# A helical minibinder on a folate pathway kinase

The surface under this binder has two parts: a helix displaying alanine, leucine and valine among arginines, and a neighbouring loop bearing proline, tyrosine and tryptophan. It belongs to 2-amino-4-hydroxy-6-hydroxymethyldihydropteridine diphosphokinase from the Terrabacteria group. A 70-residue minibinder covers it with helices 1 and 3. All structures and shifts in binding described here are computed, and none has been confirmed by measurement.

Target sequence: MTVAYLSLGANVGDRAGNLAAARRLLAVRGARPLRASSVRETEPFGVTDQPRFLNQVIEVDWTAGPRELLAAAKAVEAAVGRTPTYRWGPREIDVDILLFGDESVADPDLVIPHPGLGEREFVRELLVELRPDLVRT

Starting binder: NDIEEFIENFLEIVEDVLEDKNFSEEKIEEVLEMFRKKIEEEFKKHPEITKEVYKEVYLKMLDKLAEVVQ

Each design is built on the incumbent, the best design so far, and compared with it. Changes are always made in the binder.

## Helix 1 and the target loop

The first design makes E12→D, shortening a glutamate that grazes the target's R82. Introduced into the binder, the change conserves predicted affinity and is not kept. D12 holds no steady contact, and the salt bridge from binder D20 to target R29 also lapses, apparently at little cost.

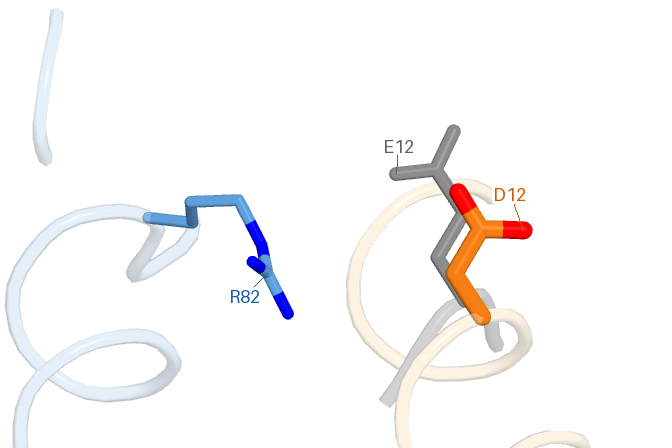
E12→D near target R82, with the old side chain gray, the new one orange and target residues blue. Throughout, dashed lines are the polar contacts of just the one model drawn; the discussion ignores those that don't recur across predictions.

N9 rests against the target's P84. Carrying N9→F, the binder is predicted to bind much like the incumbent, which stays. The ring spreads over target R82, T83 and P84, and binder E5 gains a hydrogen bond to target Y86. Covering more of this loop does not appear sufficient for a gain.

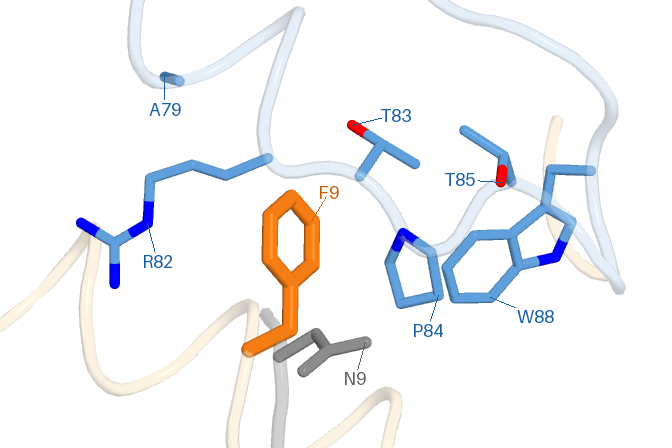
N9→F with target R82, T83 and P84.

## Helix 3 along the target helix

The next design combines K51→N, K55→R and L59→Y. K51 brushes the target's R87, K55 forms a salt bridge with its D14, and L59 lies over its A20, A21 and R24. Predicted affinity is unchanged, and the set is dropped. N51 meets R87, R55 preserves the bridge, and Y59 gives up A20 while hydrogen bonding to the backbone of target G17. These exchanges may simply balance.

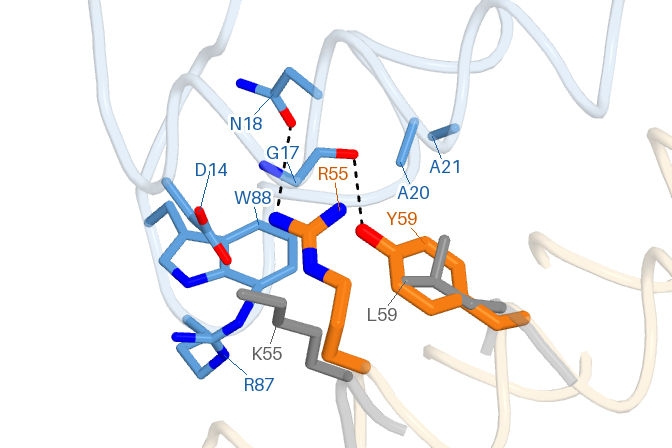
L59→Y and K55→R with target D14, G17, A20 and A21.

D2→E, Y58→F and A66→K come together. D2 has no steady partner, Y58 lightly touches the target's A21, L25 and W88, and A66 skims its V28. The model says the combination weakens the interface, so it is discarded. No reliable pose emerges, and the loss cannot be assigned to one change.

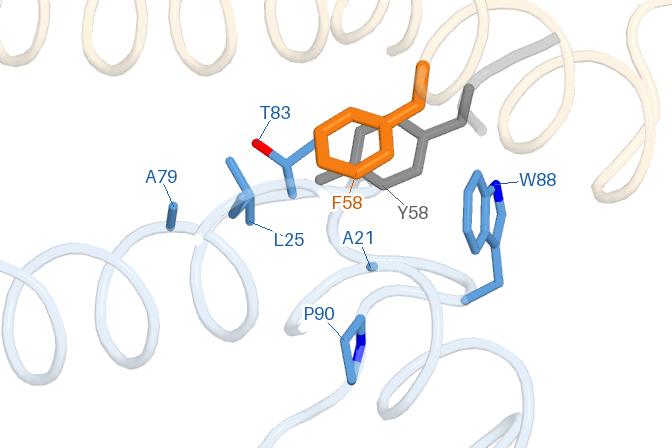
Y58→F with target A21, L25 and W88.

L62→E replaces a leucine seated against the target's R24 and L25. The change severely compromises predicted affinity and is set aside. The complex has no dependable geometry. Although R24 offers an opposite charge, leucine probably uses the hydrocarbon part of that side chain, and burying a carboxylate beside L25 would carry a high cost in lost hydration.

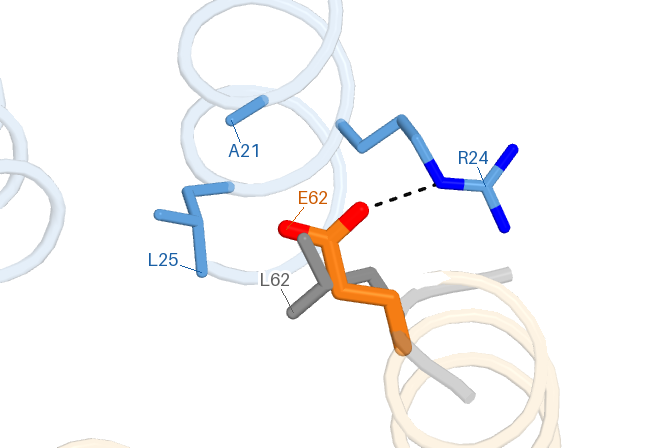
L62→E with target A21, R24 and L25.

## The charged rim and the aromatic contacts

Binder K21 lies against the target's R29. With K21→D, the binder is predicted to bind better, and this design becomes the incumbent. D21 makes no steady contact, but binder Y58 and A66 settle onto target A21 and V28, respectively. Removing a positive charge beside an arginine plausibly relieves repulsion and lets the helices sit closer.

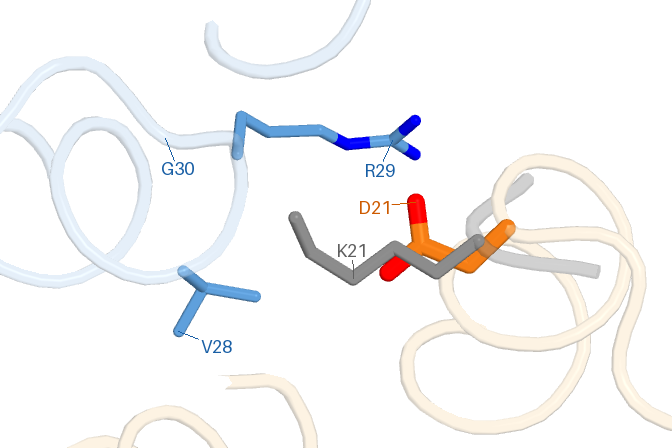
K21→D with target V28, R29 and G30.

K55→M exchanges the lysine that leans on the target's D14 and pairs with its charge. Predicted affinity improves, and the change is carried forward. M55 lies against both D14 and G17 of the target. Binder N9 and Y58 gain hydrogen bonds to the backbone of target R82 and A79, respectively, and binder Y54 meets target P84, while A66 loses its hold on V28. A flexible, uncharged chain may suit the exposed backbone at G17 well enough to outweigh the lost salt bridge.

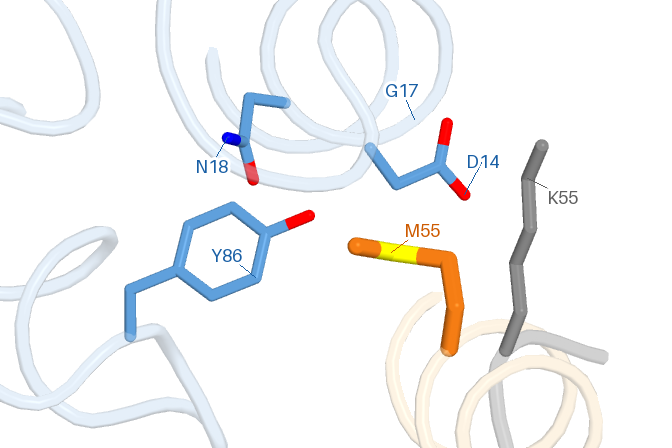
K55→M with target D14, G17 and N18.

Y54→F and Y58→F remove two hydroxyls. Y54 touches the target's P84, while Y58 contacts its A21 and T83 and hydrogen bonds to its A79 backbone. The model says the pair strengthens the interface, and both enter the incumbent. F54 shifts to target T85, and F58 keeps A21 and T83 without the hydrogen bond. Plain rings may be cheaper to bury here, though neither change can be credited alone.

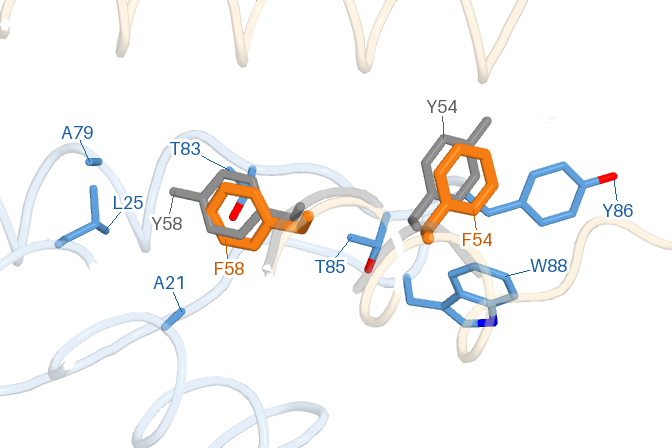
Y58→F and Y54→F with target A21, A79, T83 and T85.

## The margins of the loop

E5→G removes a side chain that now only skims the target's P84 and R87. Affinity is predicted to be conserved, and the incumbent stands. G5 hydrogen bonds through its backbone to target T85, while the binder's F54 and F58 lose T85 and T83, respectively. The glutamate seems to contribute little.

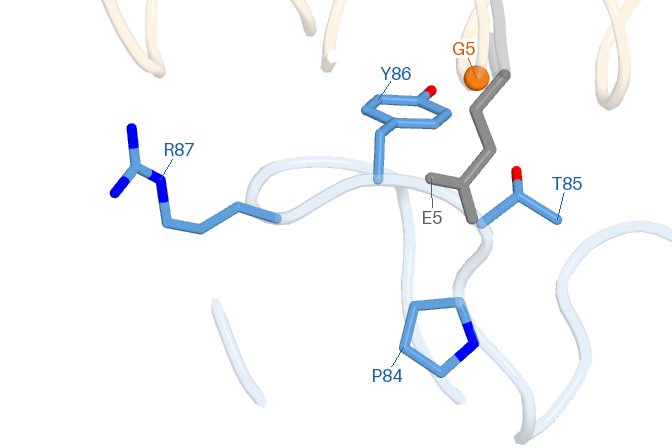
E5→G with target P84, T85 and R87.

In the incumbent, E12 forms a salt bridge with the target's R82. Carrying E12→Q, the binder is unchanged in predicted binding, and glutamate stays. Q12 finds no lasting partner, and the same two phenylalanine contacts lapse. As with aspartate earlier, the result suggests that this charge pair is worth little, perhaps because water competes for it.

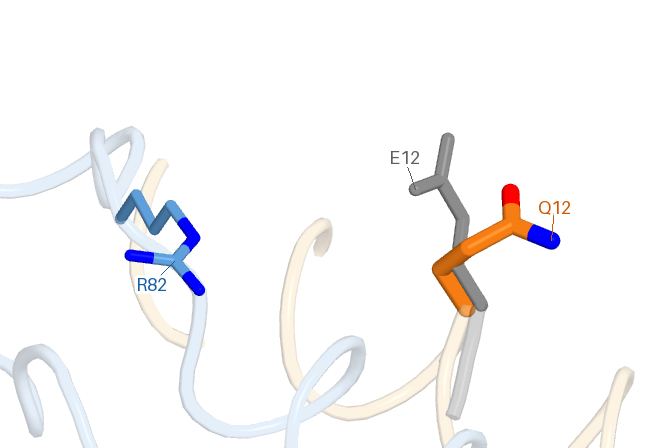
E12→Q near target R82.

K51→M alters a lysine lying against the target's W88. Computed affinity holds level, and the change is not adopted. M51 keeps the contact, although binder F54 leaves target T85. The tryptophan appears to accept a long side chain with or without a charge.

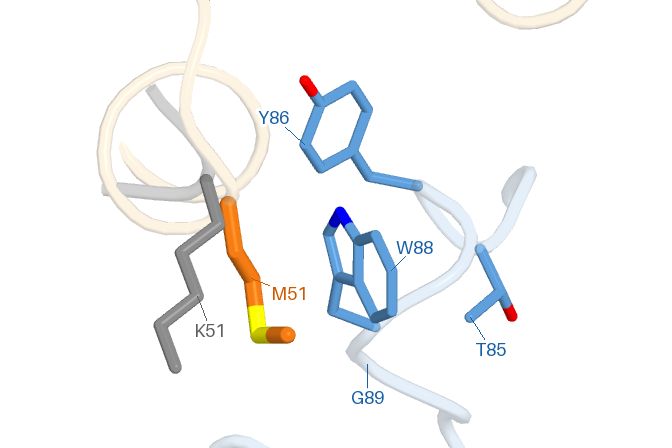
K51→M with target Y86 and W88.

## Around target L25 and V28

L62 now sits among the target's A21, R24 and L25. The model says L62→D greatly weakens the interface, and leucine stays. No credible pose is found. Like glutamate, aspartate would put a charge into a largely nonpolar contact, with even less hydrocarbon to fill it.

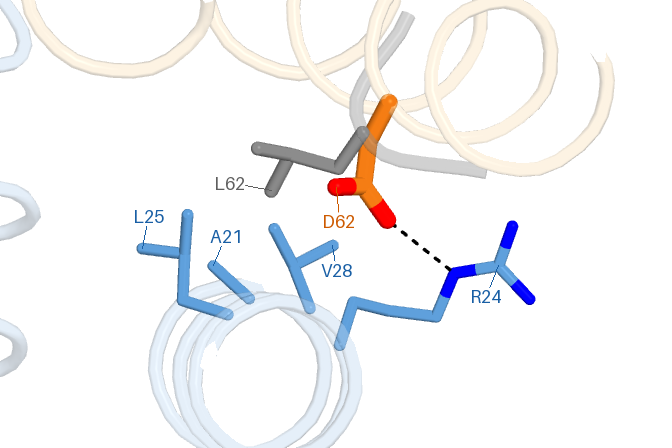
L62→D with target A21, R24 and L25.

L62→K tries the opposite charge among the same three target residues. Predicted affinity is again severely compromised, and the change is dropped. The pose is uncertain, but the site seems to reject charge of either sign, and lysine could also repel target R24.

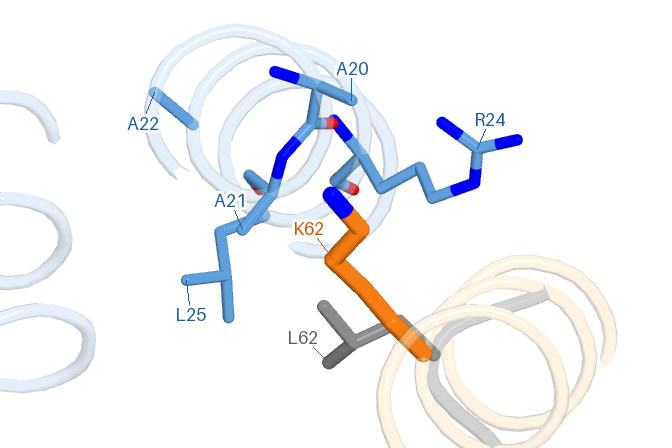
L62→K, laid onto the incumbent's pose, with target A21, R24 and L25.

Another design joins D16→Q, K51→R and A66→P. D16 forms a salt bridge with the target's R82, K51 rests on its W88, and A66 is marginally in touch with its V28. Predicted binding is heavily impaired, so none is kept. There is no trustworthy pose to inspect. Proline is a natural suspect because it interrupts helical hydrogen bonding, but its effect is not isolated.

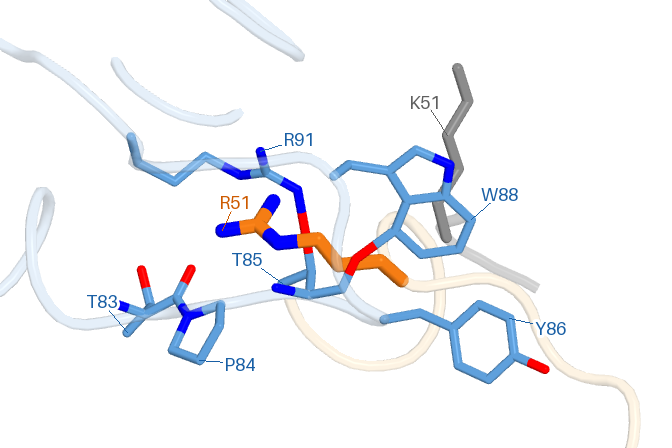
K51→R, laid onto the incumbent's pose, with target Y86 and W88.

L62→F puts an aromatic ring where leucine meets the target's A21, R24 and L25. Predicted affinity is sharply reduced, and the incumbent remains. F62 touches only L25, while binder D63 and V69 lose their close contacts with target R24 and V28, respectively. The ring may be too bulky and prop helix 3 away, so nonpolar character alone seems insufficient.

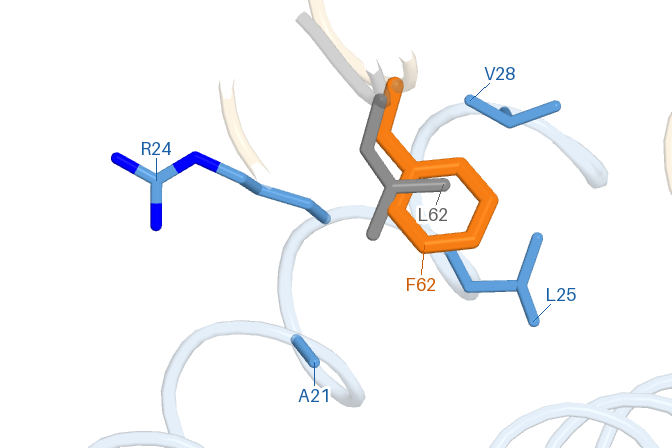
L62→F with target A21, R24, L25 and V28.

P47→K, L62→I and A66→L arrive together. P47, in a binder loop, has no steady target contact, L62 occupies its site among target A21, R24 and L25, and A66 just reaches target V28. The model says the set strengthens the interface, making this the incumbent. K47 stays clear of the target, I62 retains all of leucine's partners, and L66 covers target A27 and V28. Binder F54 and D63 lose close contact with target T85 and R24, respectively. Added nonpolar coverage at position 66 is a plausible cause, but the three changes are not separated.

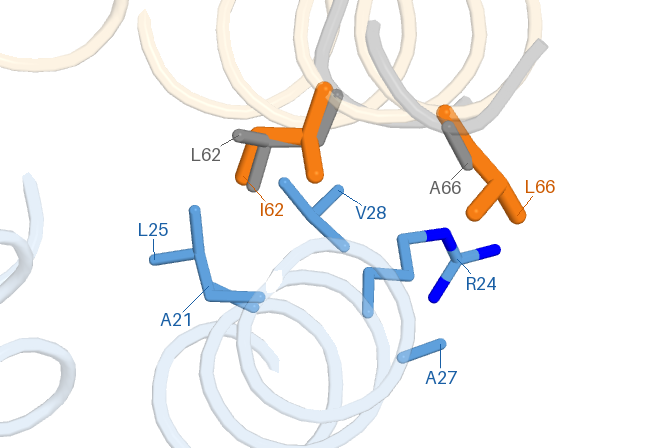
L62→I and A66→L with target A21, R24, L25, A27 and V28.

V17→A, D20→K and F58→I alter binder residues that respectively touch the target's V28, form a salt bridge with its R29 and rest on its A21. Together they severely compromise predicted affinity and are discarded. No firm pose results. Two nonpolar side chains shrink and an attraction to R29 becomes a likely repulsion, any of which could contribute.

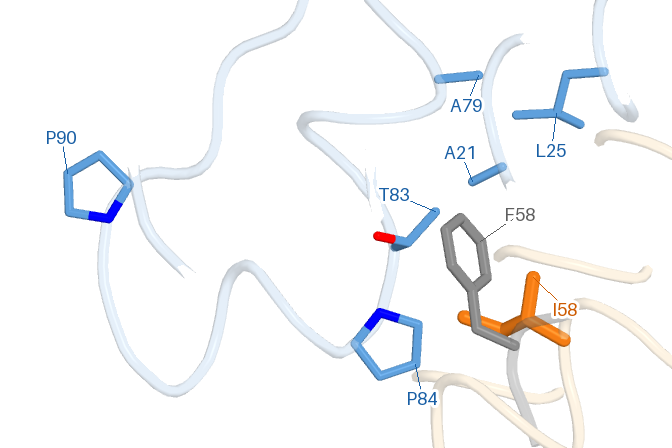
F58→I with target A21, L25, A79 and T83.

## Beside target R87 and W88

D2 now forms a salt bridge with the target's R87 and lies against its W88. Carrying D2→E, the binder matches the incumbent in predicted binding, and aspartate is retained. E2 keeps neither contact steadily, which suggests that these interactions near the binder's N-terminus are dispensable.

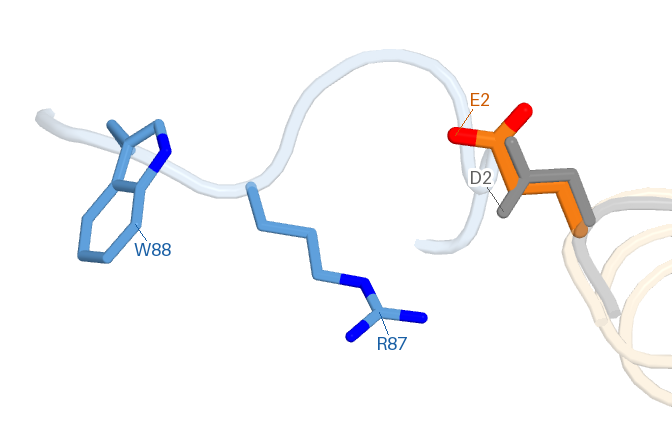
D2→E with target R87 and W88.

K51→W and L65→S replace a lysine touching the target's R87 and W88 and a leucine touching its V28. Predicted affinity falls steeply, and both are dropped. W51 lies instead along target P84, T85 and Y86, while S65 still reaches V28. The large ring may fit the loop poorly, or serine may cover the valine inadequately, but the contacts do not decide between these explanations.

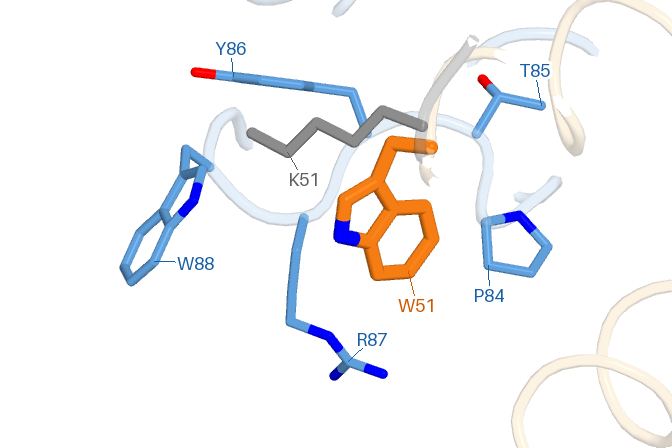
K51→W with target residues P84 through W88.

## The interface as a whole

The best design carries K21→D, P47→K, Y54→F, K55→M, Y58→F, L62→I and A66→L. It is predicted to bind far better than the starting binder, with a confidently modelled interface.

Final binder: NDIEEFIENFLEIVEDVLEDDNFSEEKIEEVLEMFRKKIEEEFKKHKEITKEVFMEVFLKMIDKLLEVVQ

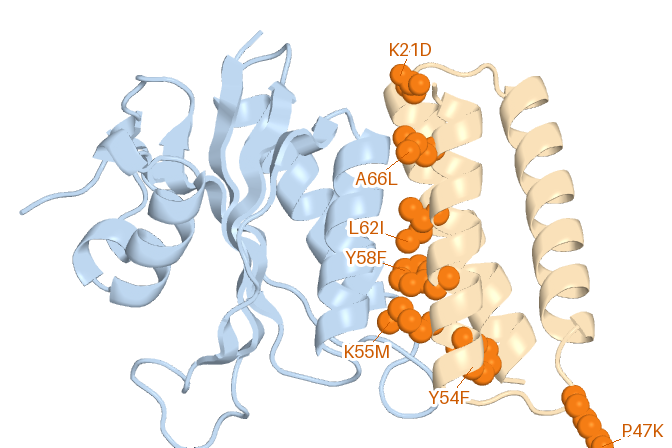
The final complex, with the target pale blue, the binder pale orange and side chains that differ from the start as orange spheres.

The predictions favor a nonpolar face on helix 3 laid along the target helix. Binder position 62 is the most clearly demanding, calling for leucine or isoleucine against target A21, R24 and L25. Around it, binder F58 and L59 cover target A21, and binder V17, L65, L66 and V69 gather around target V28. Methionine is preferred to lysine at binder position 55, beside target D14 and G17, and phenylalanines at 54 and 58 are favored as a pair over tyrosines.

At the rim, the predictions favor aspartate over lysine at binder position 21, near target R29. The favored design also keeps salt bridges from binder D20 and D63 to target R29 and R24, respectively. Binder positions 2, 5, 9 and 12, facing the target loop, tolerate the changes tried without gaining from them. The clearest thing to avoid is a charge or an aromatic ring at position 62. Proline in helix 3 and smaller side chains around target V28 also warrant caution, although that evidence comes only from combined changes.